Side-chain swaps in an antibody Fv against the PLK1 polo-box domain

The surface covered by this Fv was a mostly helical patch on the polo-box domain of human PLK1. Two helices and the short loop between them supplied a mix of charged and hydrophobic side chains, with strands and loops around the rim.

Target sequence: YLRTWFRTRSAIILHLSNGSVQINFFQDHTKLILCPLMAAVTYIDEKRDFRTYRLSLLEEYGCCKELASRLRYARTMVDKLLS

Starting Fv: VH: EVQLVESGGGLVQPGGSLRLSCAASGFTVSSYDMNWVRQAPGKGLEWVGEIPMKYDGSTTHYAESVKGRFTISRDDSKNSLYLQMNSLKTEDTAVYYCARDPRYIASTGRVYDKDDPWGQGTTVTVSS VL: DIVMTQTPLSLSVTPGQPASISCKSSQSVQNELGNTFLNWVLQKPGQSPQRLIYEVSNRFSGVPDRFSGSGSGTDFTLKISRVEAEDVGVYYCMQDLRLKTFGQGTKLEIK

Structure prediction before any mutation:
Amino acid sequence: YLRTWFRTRSAIILHLSNGSVQINFFQDHTKLILCPLMAAVTYIDEKRDFRTYRLSLLEEYGCCKELASRLRYARTMVDKLLS
Amino acid sequence: EVQLVESGGGLVQPGGSLRLSCAASGFTVSSYDMNWVRQAPGKGLEWVGEIPMKYDGSTTHYAESVKGRFTISRDDSKNSLYLQMNSLKTEDTAVYYCARDPRYIASTGRVYDKDDPWGQGTTVTVSS
Amino acid sequence: DIVMTQTPLSLSVTPGQPASISCKSSQSVQNELGNTFLNWVLQKPGQSPQRLIYEVSNRFSGVPDRFSGSGSGTDFTLKISRVEAEDVGVYYCMQDLRLKTFGQGTKLEIK
């Protein structure tokens, strides 16, 4: 279930018991769900449509600037959780 | 080789309609955000609108100067982008370019693509 | 709309000398996550535009390192450390935080 959480001025970060990390962005109501076991990320946009990506494909082929911005932020947040 | 080729430009009277095409090769159009950009004679660049990549669920967007008159569409089977221009005005006279937005590598934020394709442009003249 | 204002609008430079182009935005082009969506585009005479720089300071592939971008907030600068004849053309700043808007352009000529 929920193990821990913290917030920044831009987002709330939820660390789940299955190892997943969910990031809810305040301003545009978008969300990321990072699943380390599947090496995948789910992006939920402002219209509540979602898409799941393998992390390896995002590294190999890239993505749009909005998703890339959020993924860079998410990497920083995961680093904070592991410290 | 990555290319974009515009076509469909021509002379049209005010109030008329015209459809521009942009044929892509060397990449899949639906995998990128795509743009129309125009340049009036002797003037600077003006963004016209965008159609987001197919996966994103986002809507087309337009510059205020063309909203309600222009429509961007994509035909995946032809790997092509279109600009439908209705209710044309003399101010719409320009060279029209299609252009591909870059994709970004998630971990670094650096551009994935090595190419920066813009078409050669197609000329639209709106004159009585 | 975010308005982009360039200065100067025209620039004549002796080959080998530096050039600097200023761009001001009417409001911040930074998103909530700290990314600044400010770009530079070049149109050489008789050619289609080409991208030079994204996110203030990152060069696109094939762009020489004599081109550098800098700035923050609403004030941005493109610098060419040593102008060459092939650098002639019109330089545009462009924001893509909210829709896309170009500056007026700065025409670079060789003296």

None of these binders was made or tested, so every structure and binding effect is a computed prediction. Binder residues carry H: for the heavy chain or L: for the light chain, and residues without a prefix belong to the target. Numbering is sequential along each chain, with no antibody scheme applied. Each design was built on and compared with the parent, meaning the best design up to that point.

1. Calculations indicated that L:E32Q with L:N35S was roughly neutral toward complex formation. Both sat in CDR-L1. L:Q32 kept the backbone hydrogen bond to S10 and added bonds to Q27 and D28, while L:S35 still bonded to S69 and also reached R72. The extra bonds brought no net benefit, perhaps because exposed polar groups bond about as well with water. The starting Fv remained the parent.

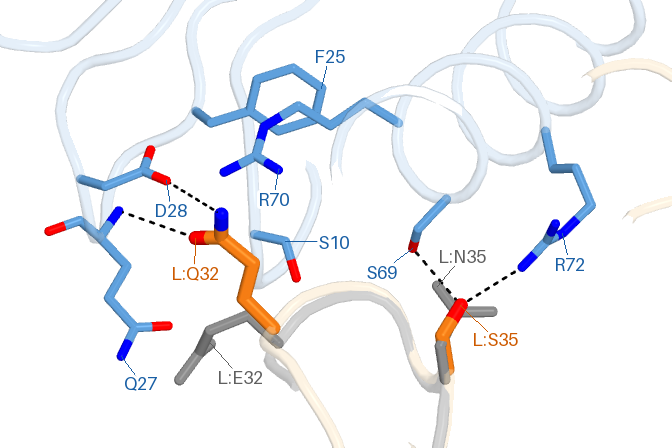
L:E32Q and L:N35S near S10, Q27, D28, S69 and R72, with old side chains gray, new ones orange and target residues blue. Only one of the repeated predictions is pictured each time, with dashes for its possible hydrogen bonds; a bond that most other predictions lack is treated as absent in the text.

2. After L:N35E and L:E55Q, the predicted affinity was lower. L:E55 in CDR-L2 had formed a salt bridge with helical R72, whereas glutamine made no lasting contact. L:E35 kept the bond to S69 and took up its own bridge to R72, which suggested that a charge supplied from this position was no equal substitute.

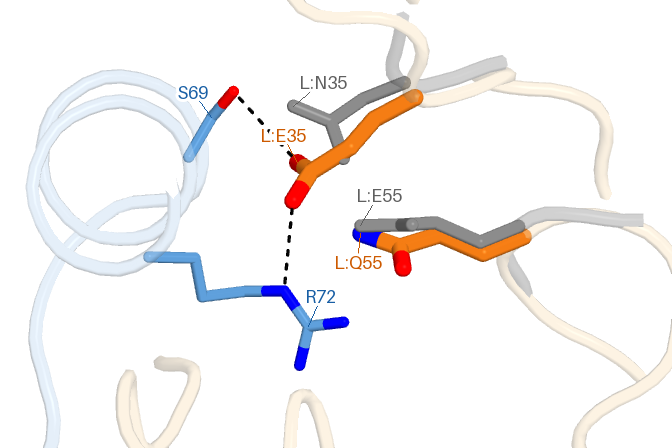
L:N35E and L:E55Q beside S69 and R72.

3. For the H:R103M, H:Y112L variant, modelled affinity probably declined. In CDR-H3, methionine still lay against G62 and C63 but could not donate the hydrogen bond that arginine had made to the Y61 backbone. Leucine kept the tyrosine's contact with Y61 but lost E60. The missing bond was a plausible cause, though the two swaps were not separated.

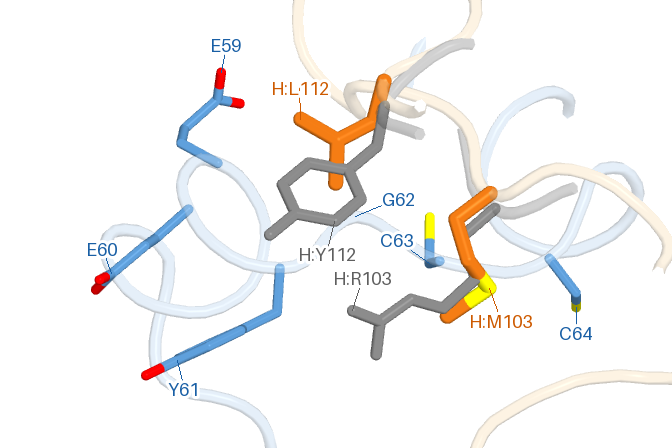
H:R103M and H:Y112L along the target stretch from E59 to C64.

4. Next to the parent, the L:L33M, L:D96E variant probably bound less well in the predictions. Methionine met F25, R70 and Y73 as leucine had. In CDR-L3, the longer glutamate kept its backbone bond to K65 but lost the salt bridge, and elsewhere H:R103 lost its bond to Y61. A misplaced charge or the more flexible methionine could have been responsible.

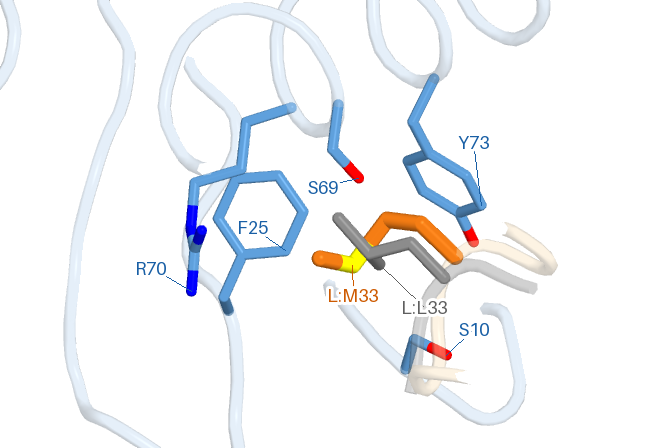
L:L33M among F25, R70 and Y73.

5. This design combined H:T108S and L:L33F, and the predicted outcome was a loss of affinity. H:T108 in CDR-H3 had no stable partner, and serine only grazed R72. Phenylalanine kept the leucine's neighbours F25, R70 and Y73, and contacts even appeared elsewhere, so the contacts did not explain the loss. A rigid ring may simply have fitted less comfortably.

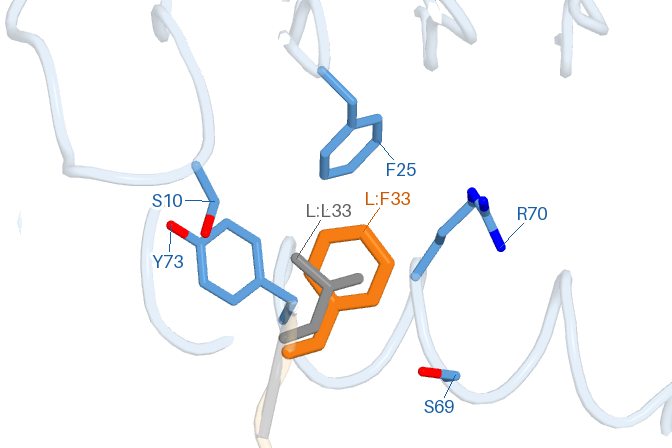
L:L33F with F25, R70 and Y73 around it.

6. Calculations indicated that H:Y55D with H:Y112L favored complex formation. In CDR-H2, the tyrosine had merely rested against strand residue R51, while aspartate added a salt bridge to it. H:L112 held Y61 without E60, and the H:S107 backbone gained a bond to R75. Charge pairing may have contributed, but neither swap was tried alone. Both were carried forward into the new parent.

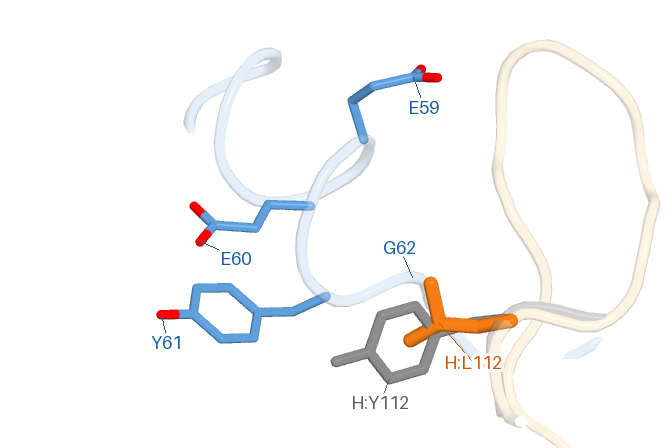
H:Y112L next to E60, Y61 and G62.

7. After H:R103H and L:E32H, the computed affinity was about the same. H:H103 reproduced the arginine's bond to the Y61 backbone and its contacts with G62 and C63, hinting that a hydrogen-bond donor mattered more there than a full charge. L:H32 still met Q27 and bonded to S10 through its backbone, which needed no particular side chain. Neither swap was kept.

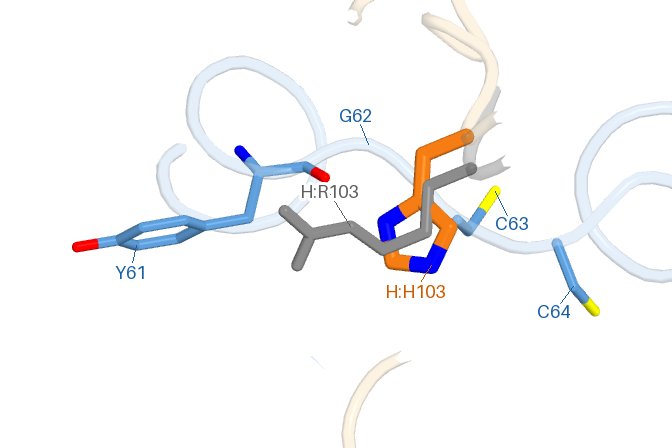
H:R103H beside Y61, G62, C63 and C64.

8. For the H:Y104Q, H:A106N variant, predicted affinity fell sharply. In CDR-H3, glutamine preserved the main-chain bond with C63 and the contact with K65. Alanine had sat against L71, and asparagine reached further, touching L58 and bonding to the E59 backbone. Placing a polar amide between leucines likely carried a desolvation cost, although removing the aromatic ring may also have hurt.

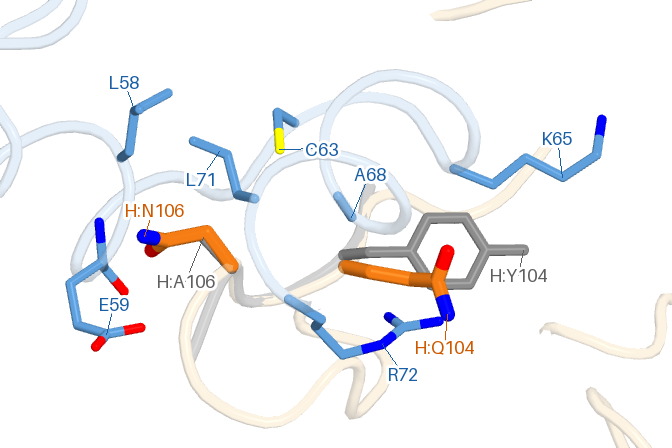
H:Y104Q and H:A106N near L58, E59, C63, K65 and L71.

9. Compared with the parent, the L:L33S, L:E55Q variant was expected to bind far worse. Serine retained only Y73, giving up the leucine's contacts with F25 and R70, and glutamine merely brushed R72 where glutamate had formed a salt bridge. Hydrophobic burial and charge pairing went together, so either could have accounted for much of the drop.

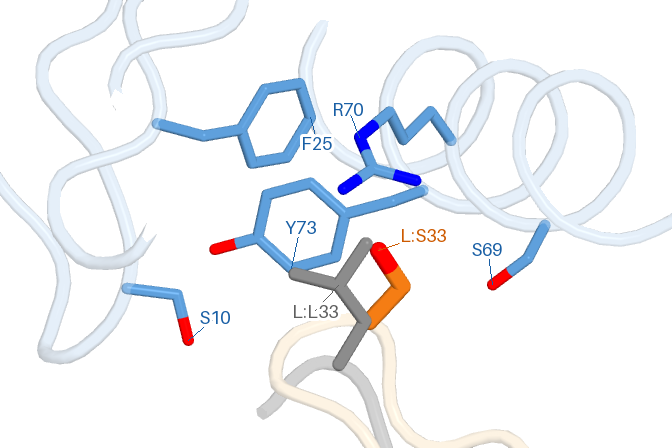
L:L33S facing F25, R70 and Y73.

10. The swaps here were H:M53I and L:E32R, and the prediction was weaker binding. Methionine in CDR-H2 had lain against loop residue C64, which the shorter, branched isoleucine scarcely reached. Arginine kept the S10 bond and added one to Q27, but it put a positive charge in the vicinity of R9. Repulsion there or an awkward isoleucine fit was a possible cause.

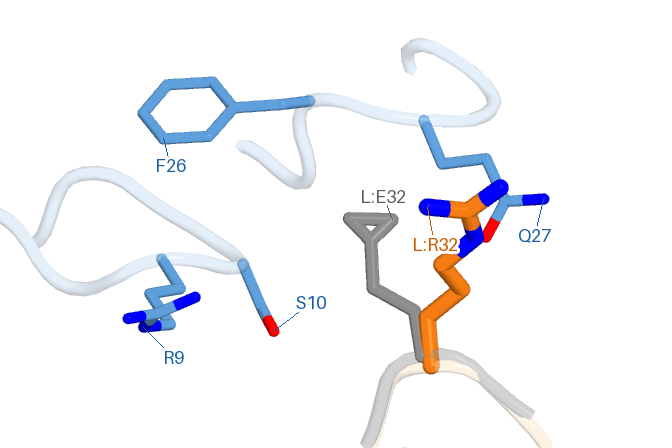
L:E32R near R9, S10, F26 and Q27.

11. Calculations indicated that H:S107N with H:L112M disfavored complex formation. The CDR-H3 serine had bonded to E59 and, through its backbone, to R75. Asparagine lost both bonds and just leaned on R75. Since methionine touched Y61 as leucine had, losing the small hydroxyl side chain looked the likelier reason.

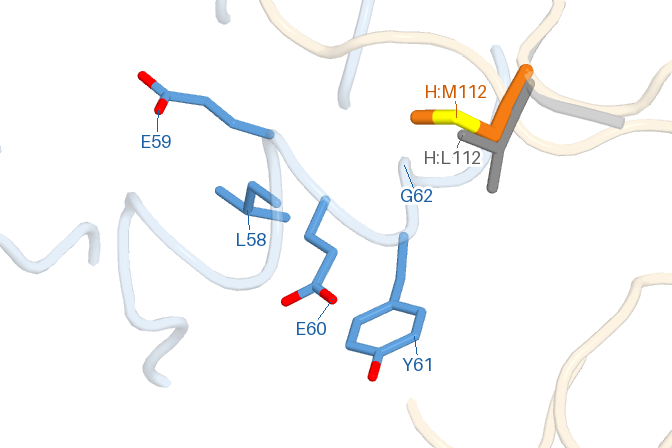
H:L112M beside E60, Y61 and G62.

12. After H:I105N and H:L112K, modelled affinity was essentially unchanged. H:I105 had only skimmed E59, and asparagine stayed similarly peripheral. Lysine kept Y61, reached G62 and bonded to the E59 backbone, while H:A106 lost L71 and H:S107 lost its E59 bond. Gains and losses apparently cancelled, and the parent was retained.

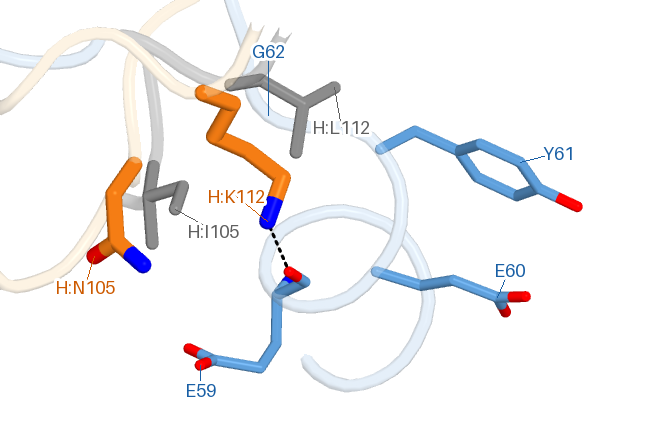
H:I105N and H:L112K near E59, E60, Y61 and G62.

13. For the L:F37Q, L:D96W variant, computed affinity declined. Both positions flanked K65 before and after, and the backbone bond from L:96 survived. However, the lysine lost an aromatic neighbour in CDR-L1 and an acidic one in CDR-L3, both suited to a long cationic side chain. Tryptophan apparently did not compensate, and H:A106 also slipped off L71.

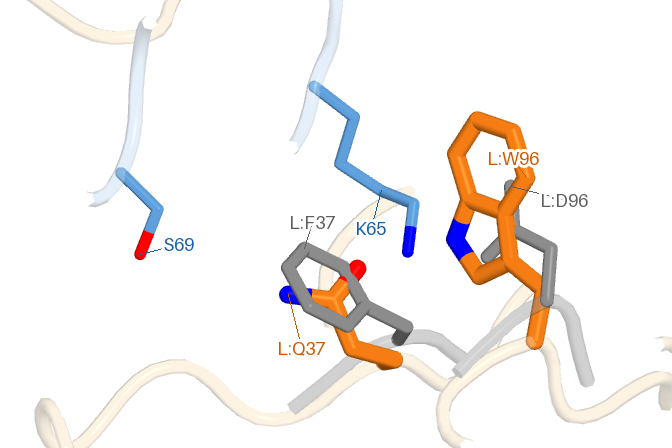
L:F37Q and L:D96W around K65 and S69.

14. Next to the parent, the H:R103G, L:E32D variant was predicted to bind worse. Glycine gave up the Y61 backbone bond and the G62 contact and hardly reached C63, while H:M53 lost C64. L:D32 engaged S10 and Q27 just as glutamate had. That pointed toward the glycine, which may also have loosened CDR-H3.

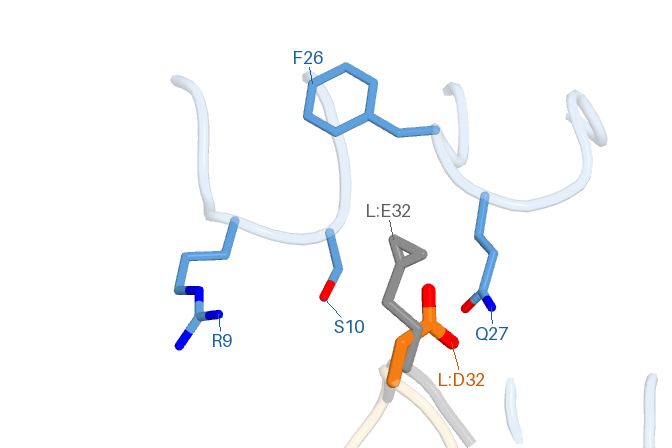
L:E32D beside R9, S10, F26 and Q27.

15. This design paired H:Y104W with L:N35S, for a predicted loss of affinity. Tryptophan kept the main-chain bond to C63 and spread beyond K65 onto C63, C64 and A68, while serine preserved the S69 bond. Meanwhile H:R103 lost C63, and L:K100 came close to the like-charged K65. The larger ring may have disturbed its surroundings more than the added surface repaid.

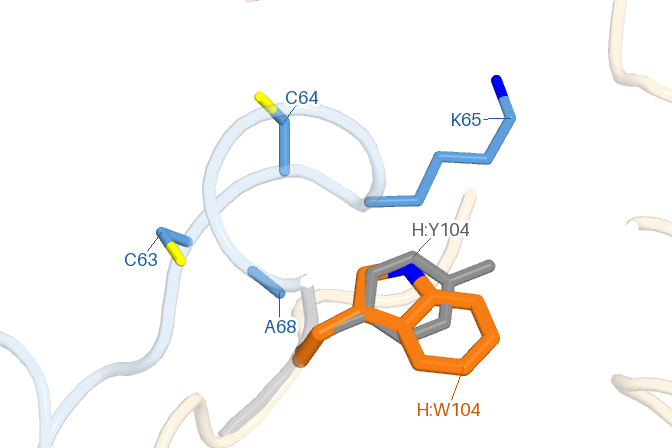
H:Y104W against C63, C64, K65 and A68.

16. Calculations indicated that L:E32D with L:F37Y favored binding. Aspartate kept S10 and Q27, and tyrosine lay against K65 as phenylalanine had, so the contacts offered no explanation. A shorter acid might have had less flexibility to lose, or a phenol might have suited the lysine better. Both swaps passed into the new parent.

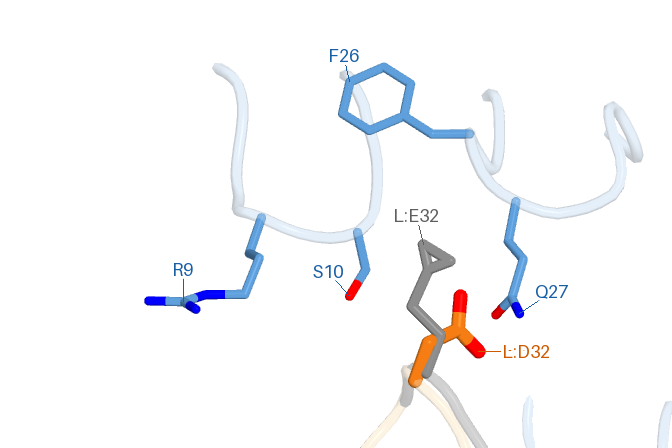
L:E32D with R9, S10, F26 and Q27 nearby.

17. After H:P52K and H:M53E, the predicted affinity was slightly higher. Proline had made no lasting contact, whereas lysine formed a salt bridge with E66, an acid that lay near the binder's own H:D33. Glutamate surrendered most of the methionine's contact with C64, and H:R103 gained a bond to the G62 backbone. The new polar contacts may have narrowly outweighed the lost packing, and this design became the parent.

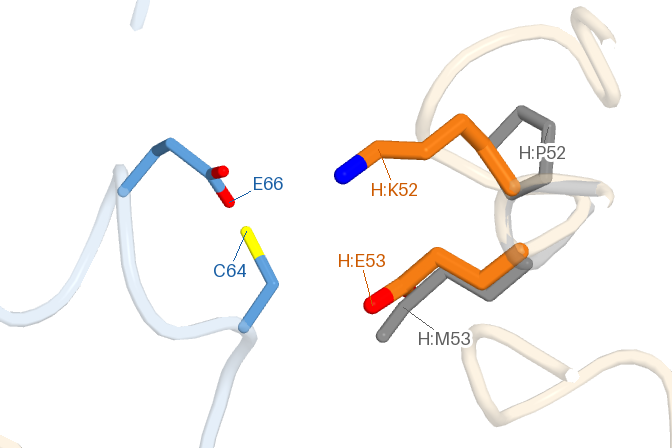
H:P52K and H:M53E near C64 and E66.

18. For the H:D55G, H:D56S variant, modelled affinity held about steady. In this parent H:D55 held R51 only through a backbone bond, with no salt bridge, and glycine did the same. H:56 just grazed R51 as either aspartate or serine. Neither acid seemed necessary in this setting, and the parent stayed.

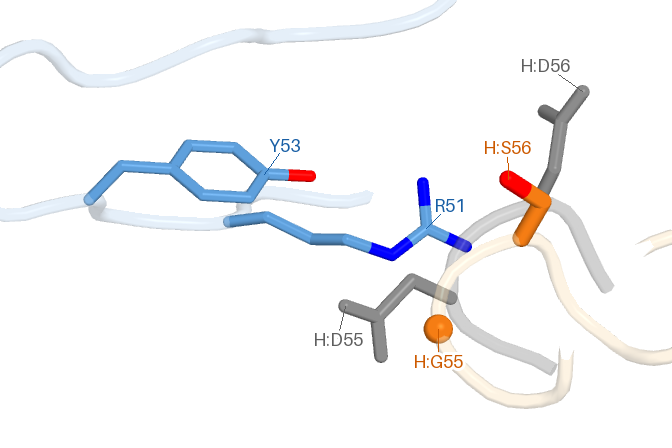
H:D55G and H:D56S beside R51 and Y53.

19. Against the parent, the H:D55F, L:D96Q variant was predicted to bind about equally well. Phenylalanine kept the backbone bond to R51 and added contacts with T52 and Y53. Glutamine stayed against K65 and kept its backbone bond but lost the salt bridge. Added packing may have offset the lost charge pair, and neither swap was kept.

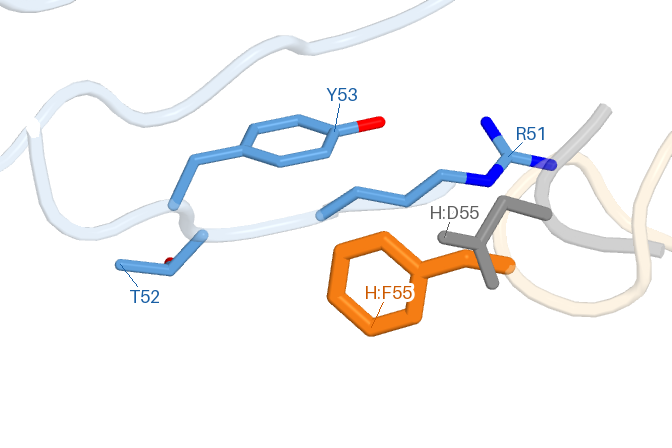
H:D55F next to R51, T52 and Y53.

Design 17 was the best overall, carrying H:P52K, H:M53E, H:Y55D, H:Y112L, L:E32D and L:F37Y. It was predicted to bind far better than the starting Fv, and its interface was modelled with confidence.

Final Fv: VH: EVQLVESGGGLVQPGGSLRLSCAASGFTVSSYDMNWVRQAPGKGLEWVGEIKEKDDGSTTHYAESVKGRFTISRDDSKNSLYLQMNSLKTEDTAVYYCARDPRYIASTGRVLDKDDPWGQGTTVTVSS VL: DIVMTQTPLSLSVTPGQPASISCKSSQSVQNDLGNTYLNWVLQKPGQSPQRLIYEVSNRFSGVPDRFSGSGSGTDFTLKISRVEAEDVGVYYCMQDLRLKTFGQGTKLEIK

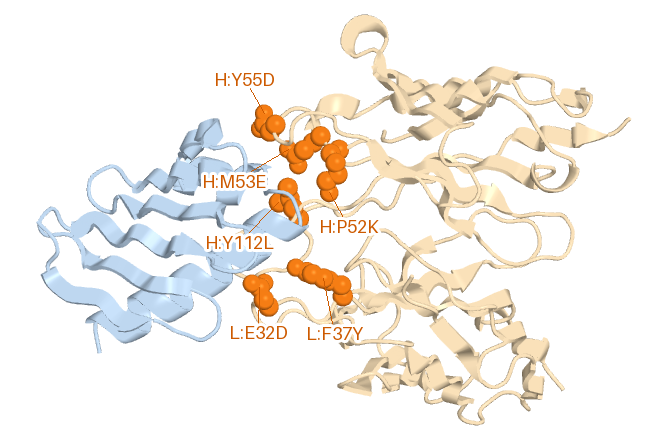
The whole final complex, with the target pale blue, the binder pale orange and side chains that differ from the start as orange spheres.

Because the swaps came in pairs, the preferences at single positions were inferences. In CDR-H3, the predictions favored a hydrogen-bond donor such as arginine or histidine at H:103 for the Y61 backbone, tyrosine at H:104 by C63 and K65, a small nonpolar residue at H:106 against L71, and serine at H:107 for E59. On the light chain they favored leucine at L:33 among F25, R70 and Y73, an acid at L:55 for R72, and tyrosine at L:37 with aspartate at L:96 around K65, while L:N31 and L:N35 bonded to S69. Lysine at H:52 opposite E66 came with a small predicted gain, and H:55, H:112 and L:32 accepted varied side chains.

The predictions went against designs that stripped the donor from H:103, made L:33 polar or aromatic, neutralized L:55, put an amide at H:106 or H:107, enlarged H:104 or placed arginine at L:32. They favored side chains whose size and polarity matched the local surface, and extra contacts alone were a poor guide.